# Designing a minibinder against a Nocardioides Roadblock/LC7 protein

The target is a Roadblock/LC7 domain-containing protein from Nocardioides, and the sequence shown may be just one domain of it. The binder is a 79-residue minibinder. All structures and binding outcomes here come from computation, and none has been measured.

Target sequence: MAPASSLAKALPSIDAQWASLVDVLDAVDAPAYALLSTESGFPLKAHGYGVRDLVTAVRAAAGTFEARRAEIVVADDVATLELDSGTTQTVIAAISSRRGQHLLSVTAEGVSMPVLRAWTHHTATKFGALLDRP

Starting binder sequence: MSKKEIEKEFEEANQELFDLFLDFNLDDEEVKDKVMEFIRKYAKAEDEELPEEYVEKFKKFVKKIKKKIEKLAKKKKKR

The two are predicted to dock like this:
Amino acid sequence: MAPASSLAKALPSIDAQWASLVDVLDAVDAPAYALLSTESGFPLKAHGYGVRDLVTAVRAAAGTFEARRAEIVVADDVATLELDSGTTQTVIAAISSRRGQHLLSVTAEGVSMPVLRAWTHHTATKFGALLDRP
Amino acid sequence: MSKKEIEKEFEEANQELFDLFLDFNLDDEEVKDKVMEFIRKYAKAEDEELPEEYVEKFKKFVKKIKKKIEKLAKKKKKR
């Protein structure tokens, strides 16, 4: 008989993967930000953003991903959009799962796009697997 | 209560609620809209305009949602 703890097991795994991403971003000697949200723009995890900035950040990520749909690249069931605005770089990943679509947005200064892409894609893949759990 | 303490309480309640939505896969758009309304009003308030009673309203709302989630989690566990 399965114990009541099945939901608790899922909780640590998601939190652990988010913490791993945050640890990597905190090691960057420059500003770095991360945001996990639903496709409808509801924030679920945030790093580097104050609460006062969340609504704007979520809308910007979702709006940009939609507006630049033609530039999206799909690999391993993760759709990504890369943005280079001079000193900062952003990768937005769409994660499809049984729970619908989620967006992971990672922004950093002083990190090359290939590195930021790899961090974001890896994390998105892990979240996709975690979000697919029954 | 100081402004810093009020902000900390709002941020803690907000993070707790986000975790509940994620961990239990809540898909209630009416509840999500209410949460975003609280966050928007908080974001528009200058430091001097965020009343303690507003944060208490939000904390009570979070408690309500926790009870709803606990009922939903029991139903999902039985499937």

The target's site has a largely nonpolar middle, formed by loop residues F42 and P43, strand residue L44, and helix residues V51, L54 and V55. Around it lie the positively charged K45, R52, R59 and R99, along with I14 and the acidic D15. The starting binder meets this surface mainly with helices 1 and 2. Every mutation below is made in the binder, on the best design so far.

## Step 1: F18M and K44D

What is the expected binding outcome of F18M with K44D?

Result: Binding is likely improved over the starting design. In helix 1, F18 lies against target F42, P43, L44 and L54, while the more flexible methionine keeps only P43 and L44. Binder N14 gains contact with target V51, and binder R40 loses V55. Position 44, in helix 2, has no stable contact before or after, though an acid might suit the site's positive rim. Neither mutation can be credited alone, and both are carried forward.

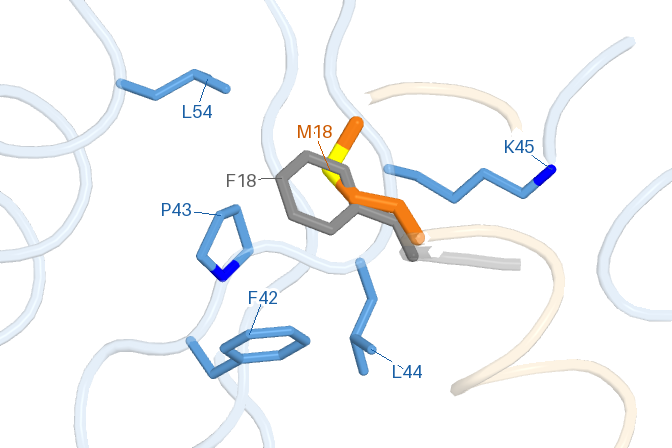
F18M beside target F42, P43, L44, K45 and L54, with the old side chain gray, the new one orange and target residues blue. In every panel, a dashed line is a polar contact in that particular model; the discussion ignores those that don't recur across predictions.

## Step 2: M18T, L22K and A43V

How do M18T, L22K and A43V affect the predicted favourability of binding?

Result: It drops sharply, and the binder cannot be placed reliably. In the best design so far, M18 covers target P43 and L44, L22 of helix 1 nestles against I14, L44 and K45, and A43 of helix 2 touches R52. Threonine shortens one nonpolar contact, lysine brings positive charge near K45, and valine adds bulk. Any of these could be responsible.

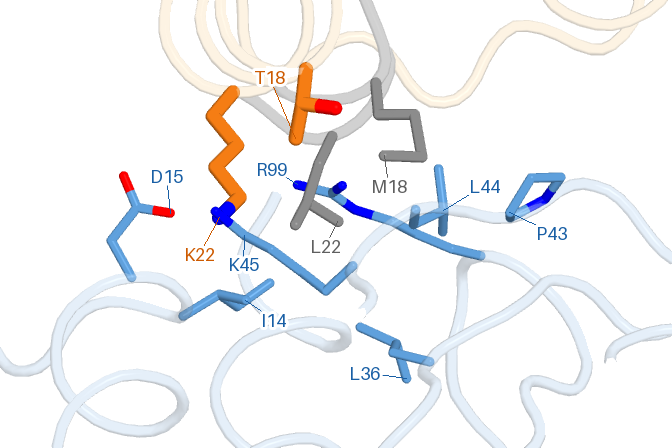
L22K and M18T, laid onto the earlier design's pose, near target I14, P43, L44, K45 and R99.

## Step 3: E11L

Is predicted binding lost with E11L?

Result: Yes, it declines steeply, leaving no dependable pose. E11 in helix 1 rests against target V51. Leucine would seem a natural partner for valine, so the contacts do not explain the loss.

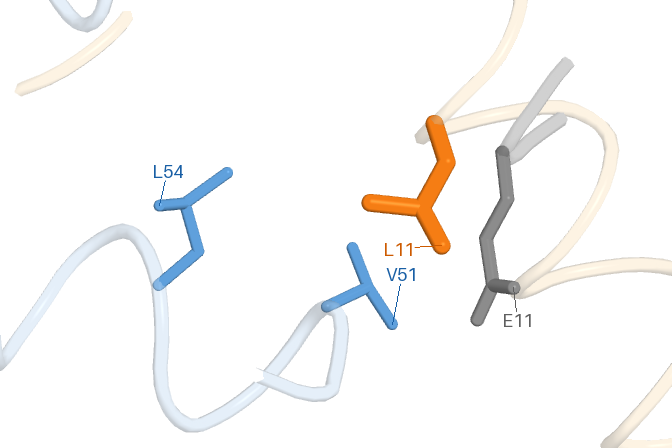
E11L near target V51 and L54.

## Step 4: N25D

Would N25D strengthen the binder's modelled grip on the target?

Result: No, it weakens it. N25, in the loop after helix 1, lies against target R99, and aspartate keeps that contact while adding a salt bridge. The pose also shifts, and binder R40 is no longer close to target R59. Both charge changes look helpful, so the shift may carry a cost that outweighs them.

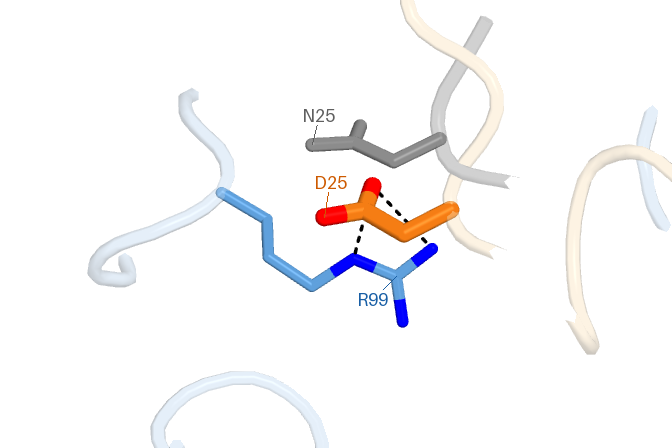
N25D beside target R99.

## Step 5: R40F and E46L

What binding outcome is expected from R40F with E46L?

Result: Binding is likely much impaired, and no reliable pose emerges. R40 in helix 2 sits near the like-charged target R59, while loop residue E46 grazes R52. The mutations remove a repulsion, but they also remove an acid and put two greasy side chains by a charged rim. Their effects cannot be separated.

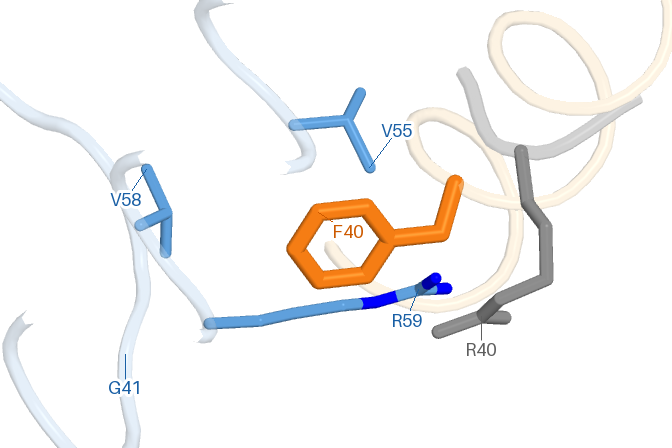
R40F near target G41, V55, V58 and R59.

## Step 6: R40E

How does R40E change the computed favourability of binding?

Result: It goes up. Where arginine faces target R59 with the same charge, glutamate forms a salt bridge with it and also leans on V55. Turning repulsion into attraction is the likely reason for the gain. R40E joins F18M and K44D in the best design so far.

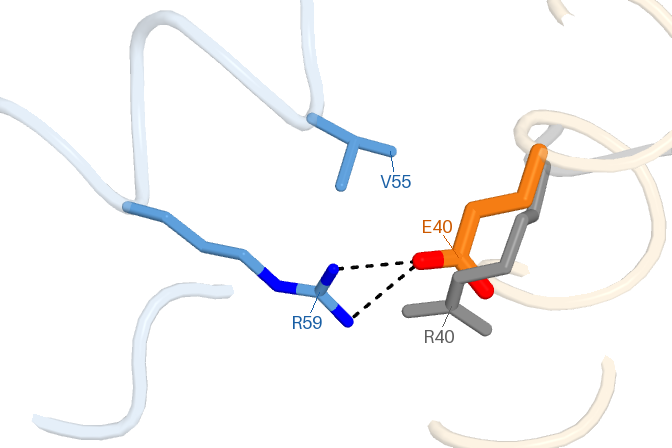
R40E beside target V55 and R59.

## Step 7: N25L, E29Y and E40K

Is binding predicted to be lost with N25L, E29Y and E40K?

Result: Yes, it falls heavily, and the binder's position becomes uncertain. E40K gives up the salt bridge and again sets a positive charge opposite target R59, which makes it a plausible culprit. However, N25L also removes a polar neighbour of target R99, and E29Y puts a large ring in helix 2 where glutamate only brushes target S40.

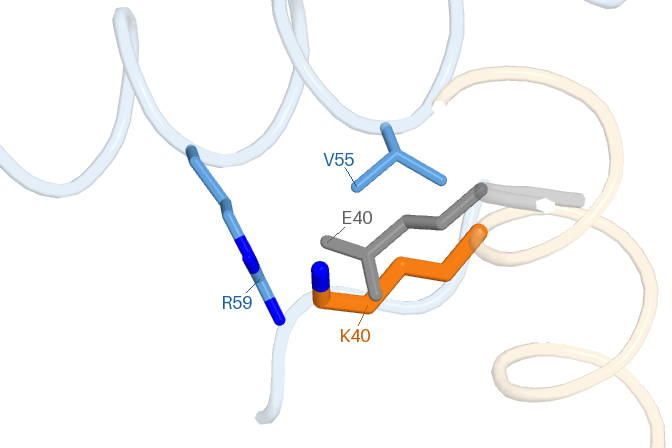
E40K near target V55 and R59.

## Step 8: I39V

Would I39V tighten the predicted hold on the target?

Result: No, it loosens it. Both isoleucine and valine at this helix 2 position touch target V55. Valine is one carbon smaller, so it probably fills the space less well even though the contact survives.

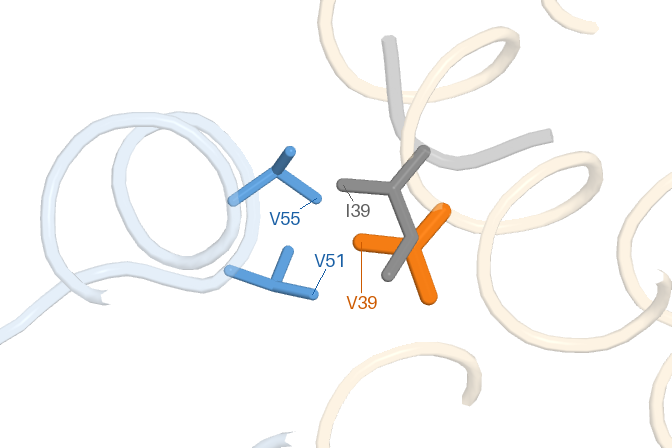
I39V near target V51 and V55.

## Step 9: E11S, F21H and E29P

What is expected of binding with E11S, F21H and E29P?

Result: It is likely far poorer than in the best design so far, with no trustworthy pose. Serine shortens position 11, which touches target V51. Histidine makes the helix 1 ring that meets target F42 smaller and more polar. Proline at 29, next to target S40, may disturb helix 2. The loss cannot be pinned on one of them.

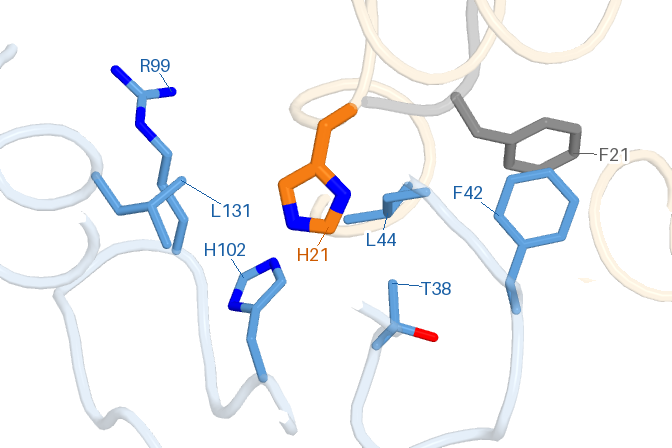
F21H among target T38, F42, L44, R99, H102 and L131.

## Step 10: D47R

What does D47R do to the modelled favourability of binding?

Result: It goes down. Neither side chain at this loop position makes a lasting target contact, so direct contacts offer no explanation. D47 does pair with target R52 in the starting design, which suggests that arginine here may be repelled at a distance.

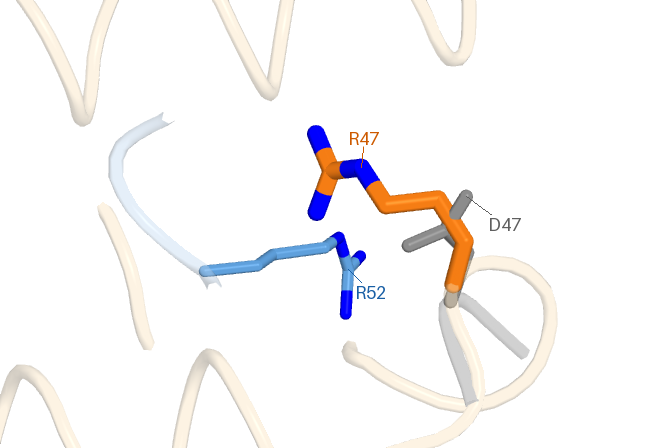
D47R near target R52.

## Step 11: F21H and D47P

Is modelled binding lost with F21H and D47P?

Result: Yes, it declines severely, and the complex has no clear pose. F21 again gives up its nonpolar ring against target F42, while proline removes a charge and stiffens the loop at 47. Both variants carrying F21H fare badly, hinting that phenylalanine matters, but neither tests it alone.

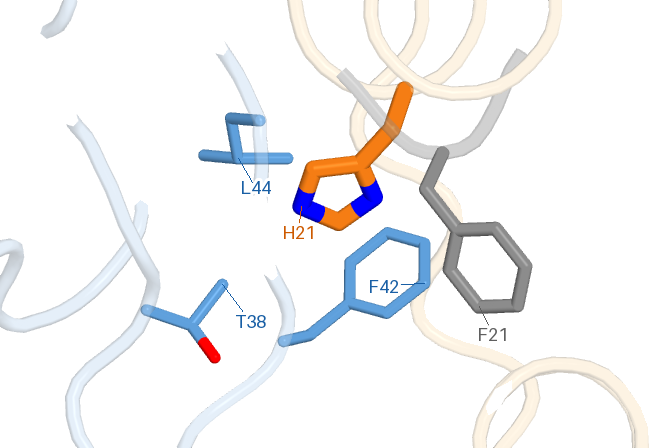
F21H near target T38, F42 and L44.

## Step 12: M18A, E29Q and A43V

Would M18A, E29Q and A43V strengthen the expected grip?

Result: No, they weaken it greatly, and the binder finds no convincing placement. Alanine is probably too short to cover target P43 and L44 as M18 does. Valine may crowd target R52, and E29Q removes a charge near S40. As in step 2, a smaller residue 18 comes together with A43V, so the blame remains open.

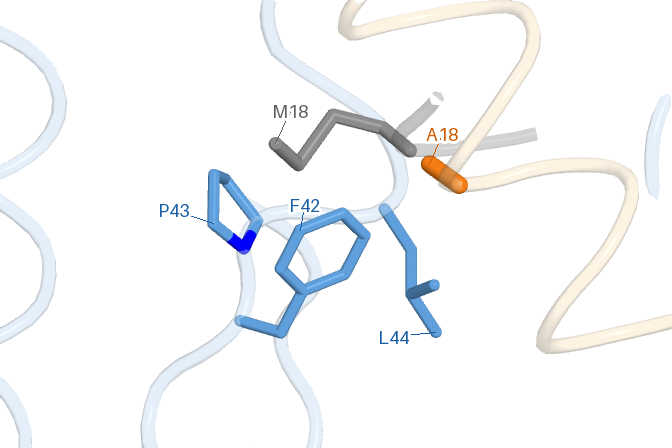
M18A near target F42, P43 and L44.

## Step 13: M18F and E40R

What is the expected outcome of M18F with E40R?

Result: Binding is likely impaired. Both positions return to their starting residues. F18 regains target F42 and L54, while R40 loses the salt bridge to R59 and only skims V55. The wider reach of phenylalanine does not make up for the change at 40, and step 6 suggests that losing glutamate could be enough to explain the decline.

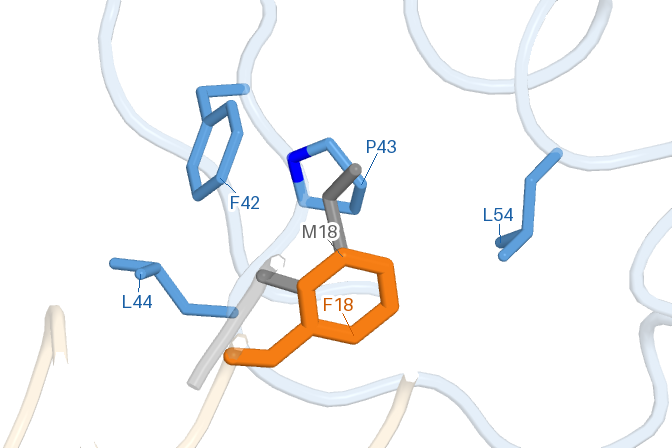
M18F beside target F42, P43, L44 and L54.

## Step 14: E7Q and A45E

How is the predicted favourability of binding affected by E7Q and A45E?

Result: It goes down a long way. E7 in helix 1 lightly touches target R52, and glutamine loses that contact. At position 45 in helix 2, alanine and glutamate both just graze R52. Removing an acid near the arginine may contribute, but these small contact changes do not account for so large a drop.

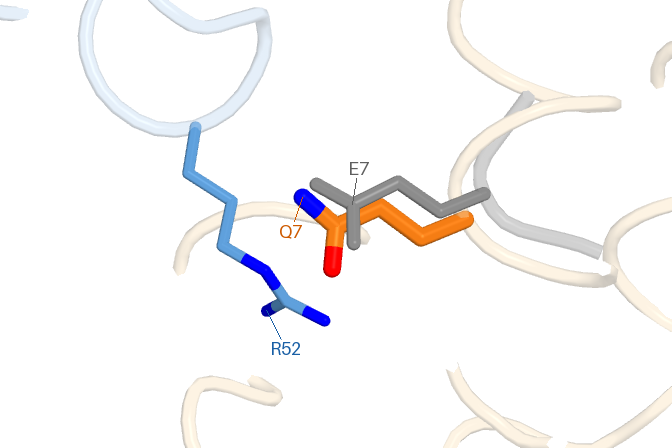
E7Q near target R52.

## Step 15: M36L

Is computed binding lost with M36L?

Result: No, it is roughly preserved. M36 in helix 2 reaches target F42, P43 and V55, while leucine keeps only F42. A nonpolar contact with that ring may be what matters most here. With no clear gain, the design keeps M36.

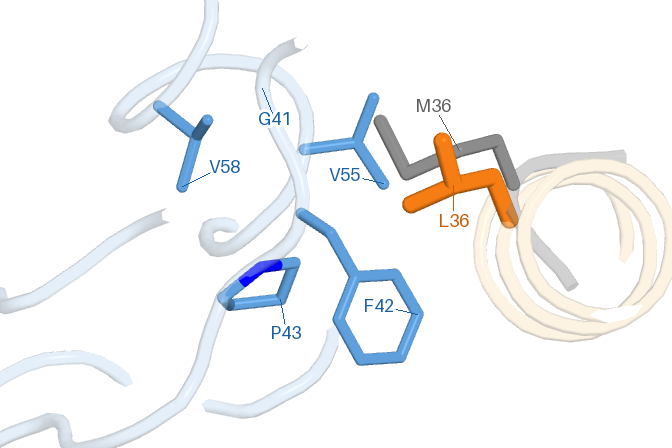
M36L near target G41, F42, P43, V55 and V58.

## Step 16: E40Y

Would E40Y give a firmer predicted grip?

Result: No, the grip is much weaker. Glutamate pairs with target R59 and rests on V55, whereas tyrosine holds no stable contact with the target. This supports the inference that position 40 benefits from negative charge, for which a bulky ring is no substitute.

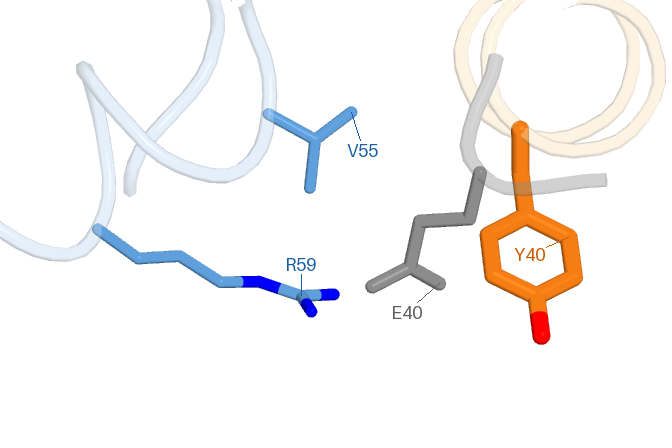
E40Y near target V55 and R59.

## Step 17: N14L

What binding outcome is expected from N14L?

Result: Binding is likely improved. N14 in helix 1 lies against target V51, while leucine touches V51 and L54 only lightly. Elsewhere, binder A43 gains a backbone hydrogen bond to target R52. Leucine may suit the nonpolar surroundings and stabilise the helix, though its faint contacts alone do not explain the gain. N14L is carried forward.

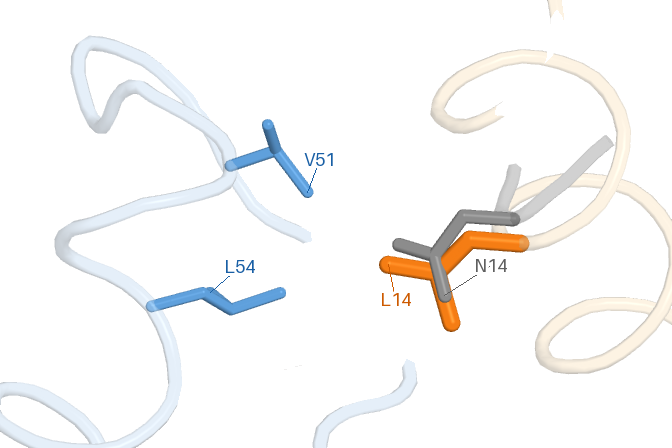
N14L near target V51 and L54.

## Step 18: M36K

How does M36K affect the computed favourability of binding?

Result: It falls sharply. Methionine sits against target F42, P43 and V55, but lysine merely brushes S40, G41, F42 and V55. Binder L14 settles onto target V51 without rescuing the design. Since leucine is tolerated at 36, the likely problem is placing a charge on this nonpolar patch.

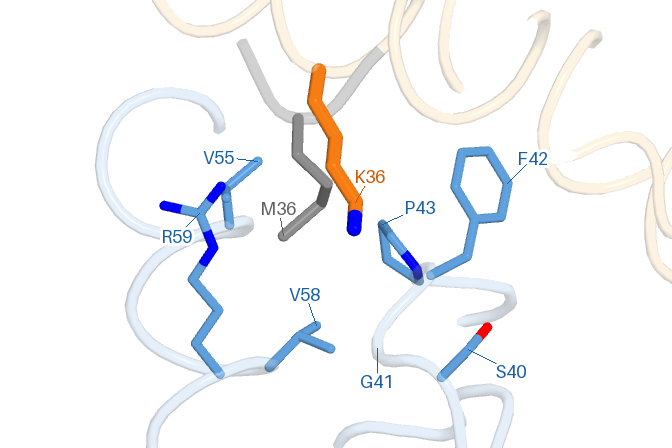
M36K among target S40, G41, F42, P43, V55, V58 and R59.

## Step 19: E11L, N25D and Y42F

Is predicted binding lost with E11L, N25D and Y42F?

Result: No, it is gained, and all three mutations are kept. E11 has no stable contact by this stage, whereas L11 meets target V51. D25 adds a salt bridge to target R99. In helix 2, Y42F keeps contact with V51 but gives up R52, including a backbone hydrogen bond.

Binder E7 gains a hydrogen bond to the backbone of target V51. Binder Q15 gains one to the backbone of target L44 and also touches K45, while binder M36 loses P43 and V55.

E11L and N25D each lower predicted binding when tried alone on an earlier design. Their effects therefore seem to depend on context, which now includes R40E, N14L and Y42F. No single mutation can take the credit.

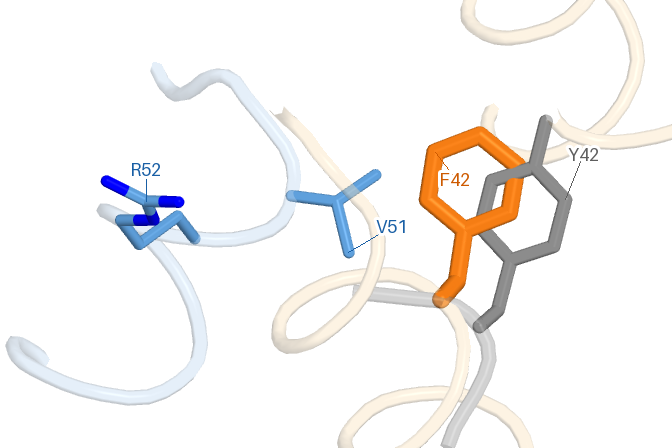
Y42F beside target V51 and R52.

## The best design

The design from step 19 is the best overall. It carries E11L, N14L, F18M, N25D, R40E, Y42F and K44D. It is predicted to bind far better than the starting design, and its interface is modelled with confidence.

Final binder sequence: MSKKEIEKEFLEALQELMDLFLDFDLDDEEVKDKVMEFIEKFADAEDEELPEEYVEKFKKFVKKIKKKIEKLAKKKKKR

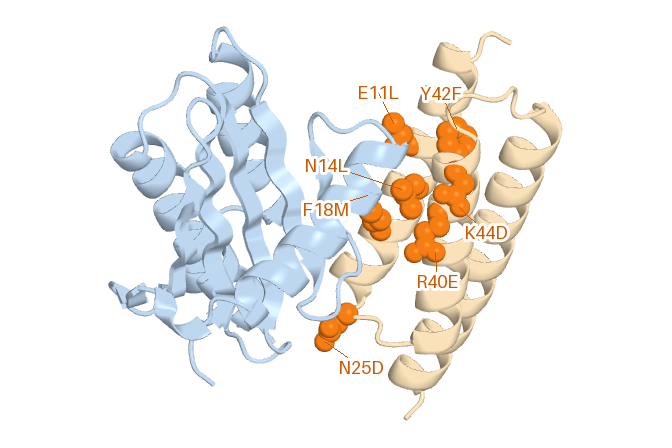
The whole final complex, with the target pale blue, the binder pale orange and the side chains that differ from the start as orange spheres.

## What this target wants from a binder

The predictions favour nonpolar side chains across the middle of the site. Binder M18 and L22 cover target L44 and its neighbours, while F21, V35 and M36 gather around target F42. Position 36 accepts methionine or leucine, and position 39 does better with isoleucine than valine against target V55. Binder F10, L11, F42 and A43 surround target V51, with leucine favoured over asparagine at nearby position 14.

At the rim, the predictions favour acids facing the target's positive charges. The clearest case is binder E40 opposite target R59. Binder D19 pairs with target K45 and D25 with R99, although D25, like L11, appears in an improved design only in combination. Binder E7 and Q15 add hydrogen bonds to the target's backbone.

The predictions argue against lysine at 36, arginine or tyrosine at 40, and arginine at 47. Shrinking residue 18, making 21 or 22 polar, and enlarging 43 also look risky, though these are tested only alongside other mutations.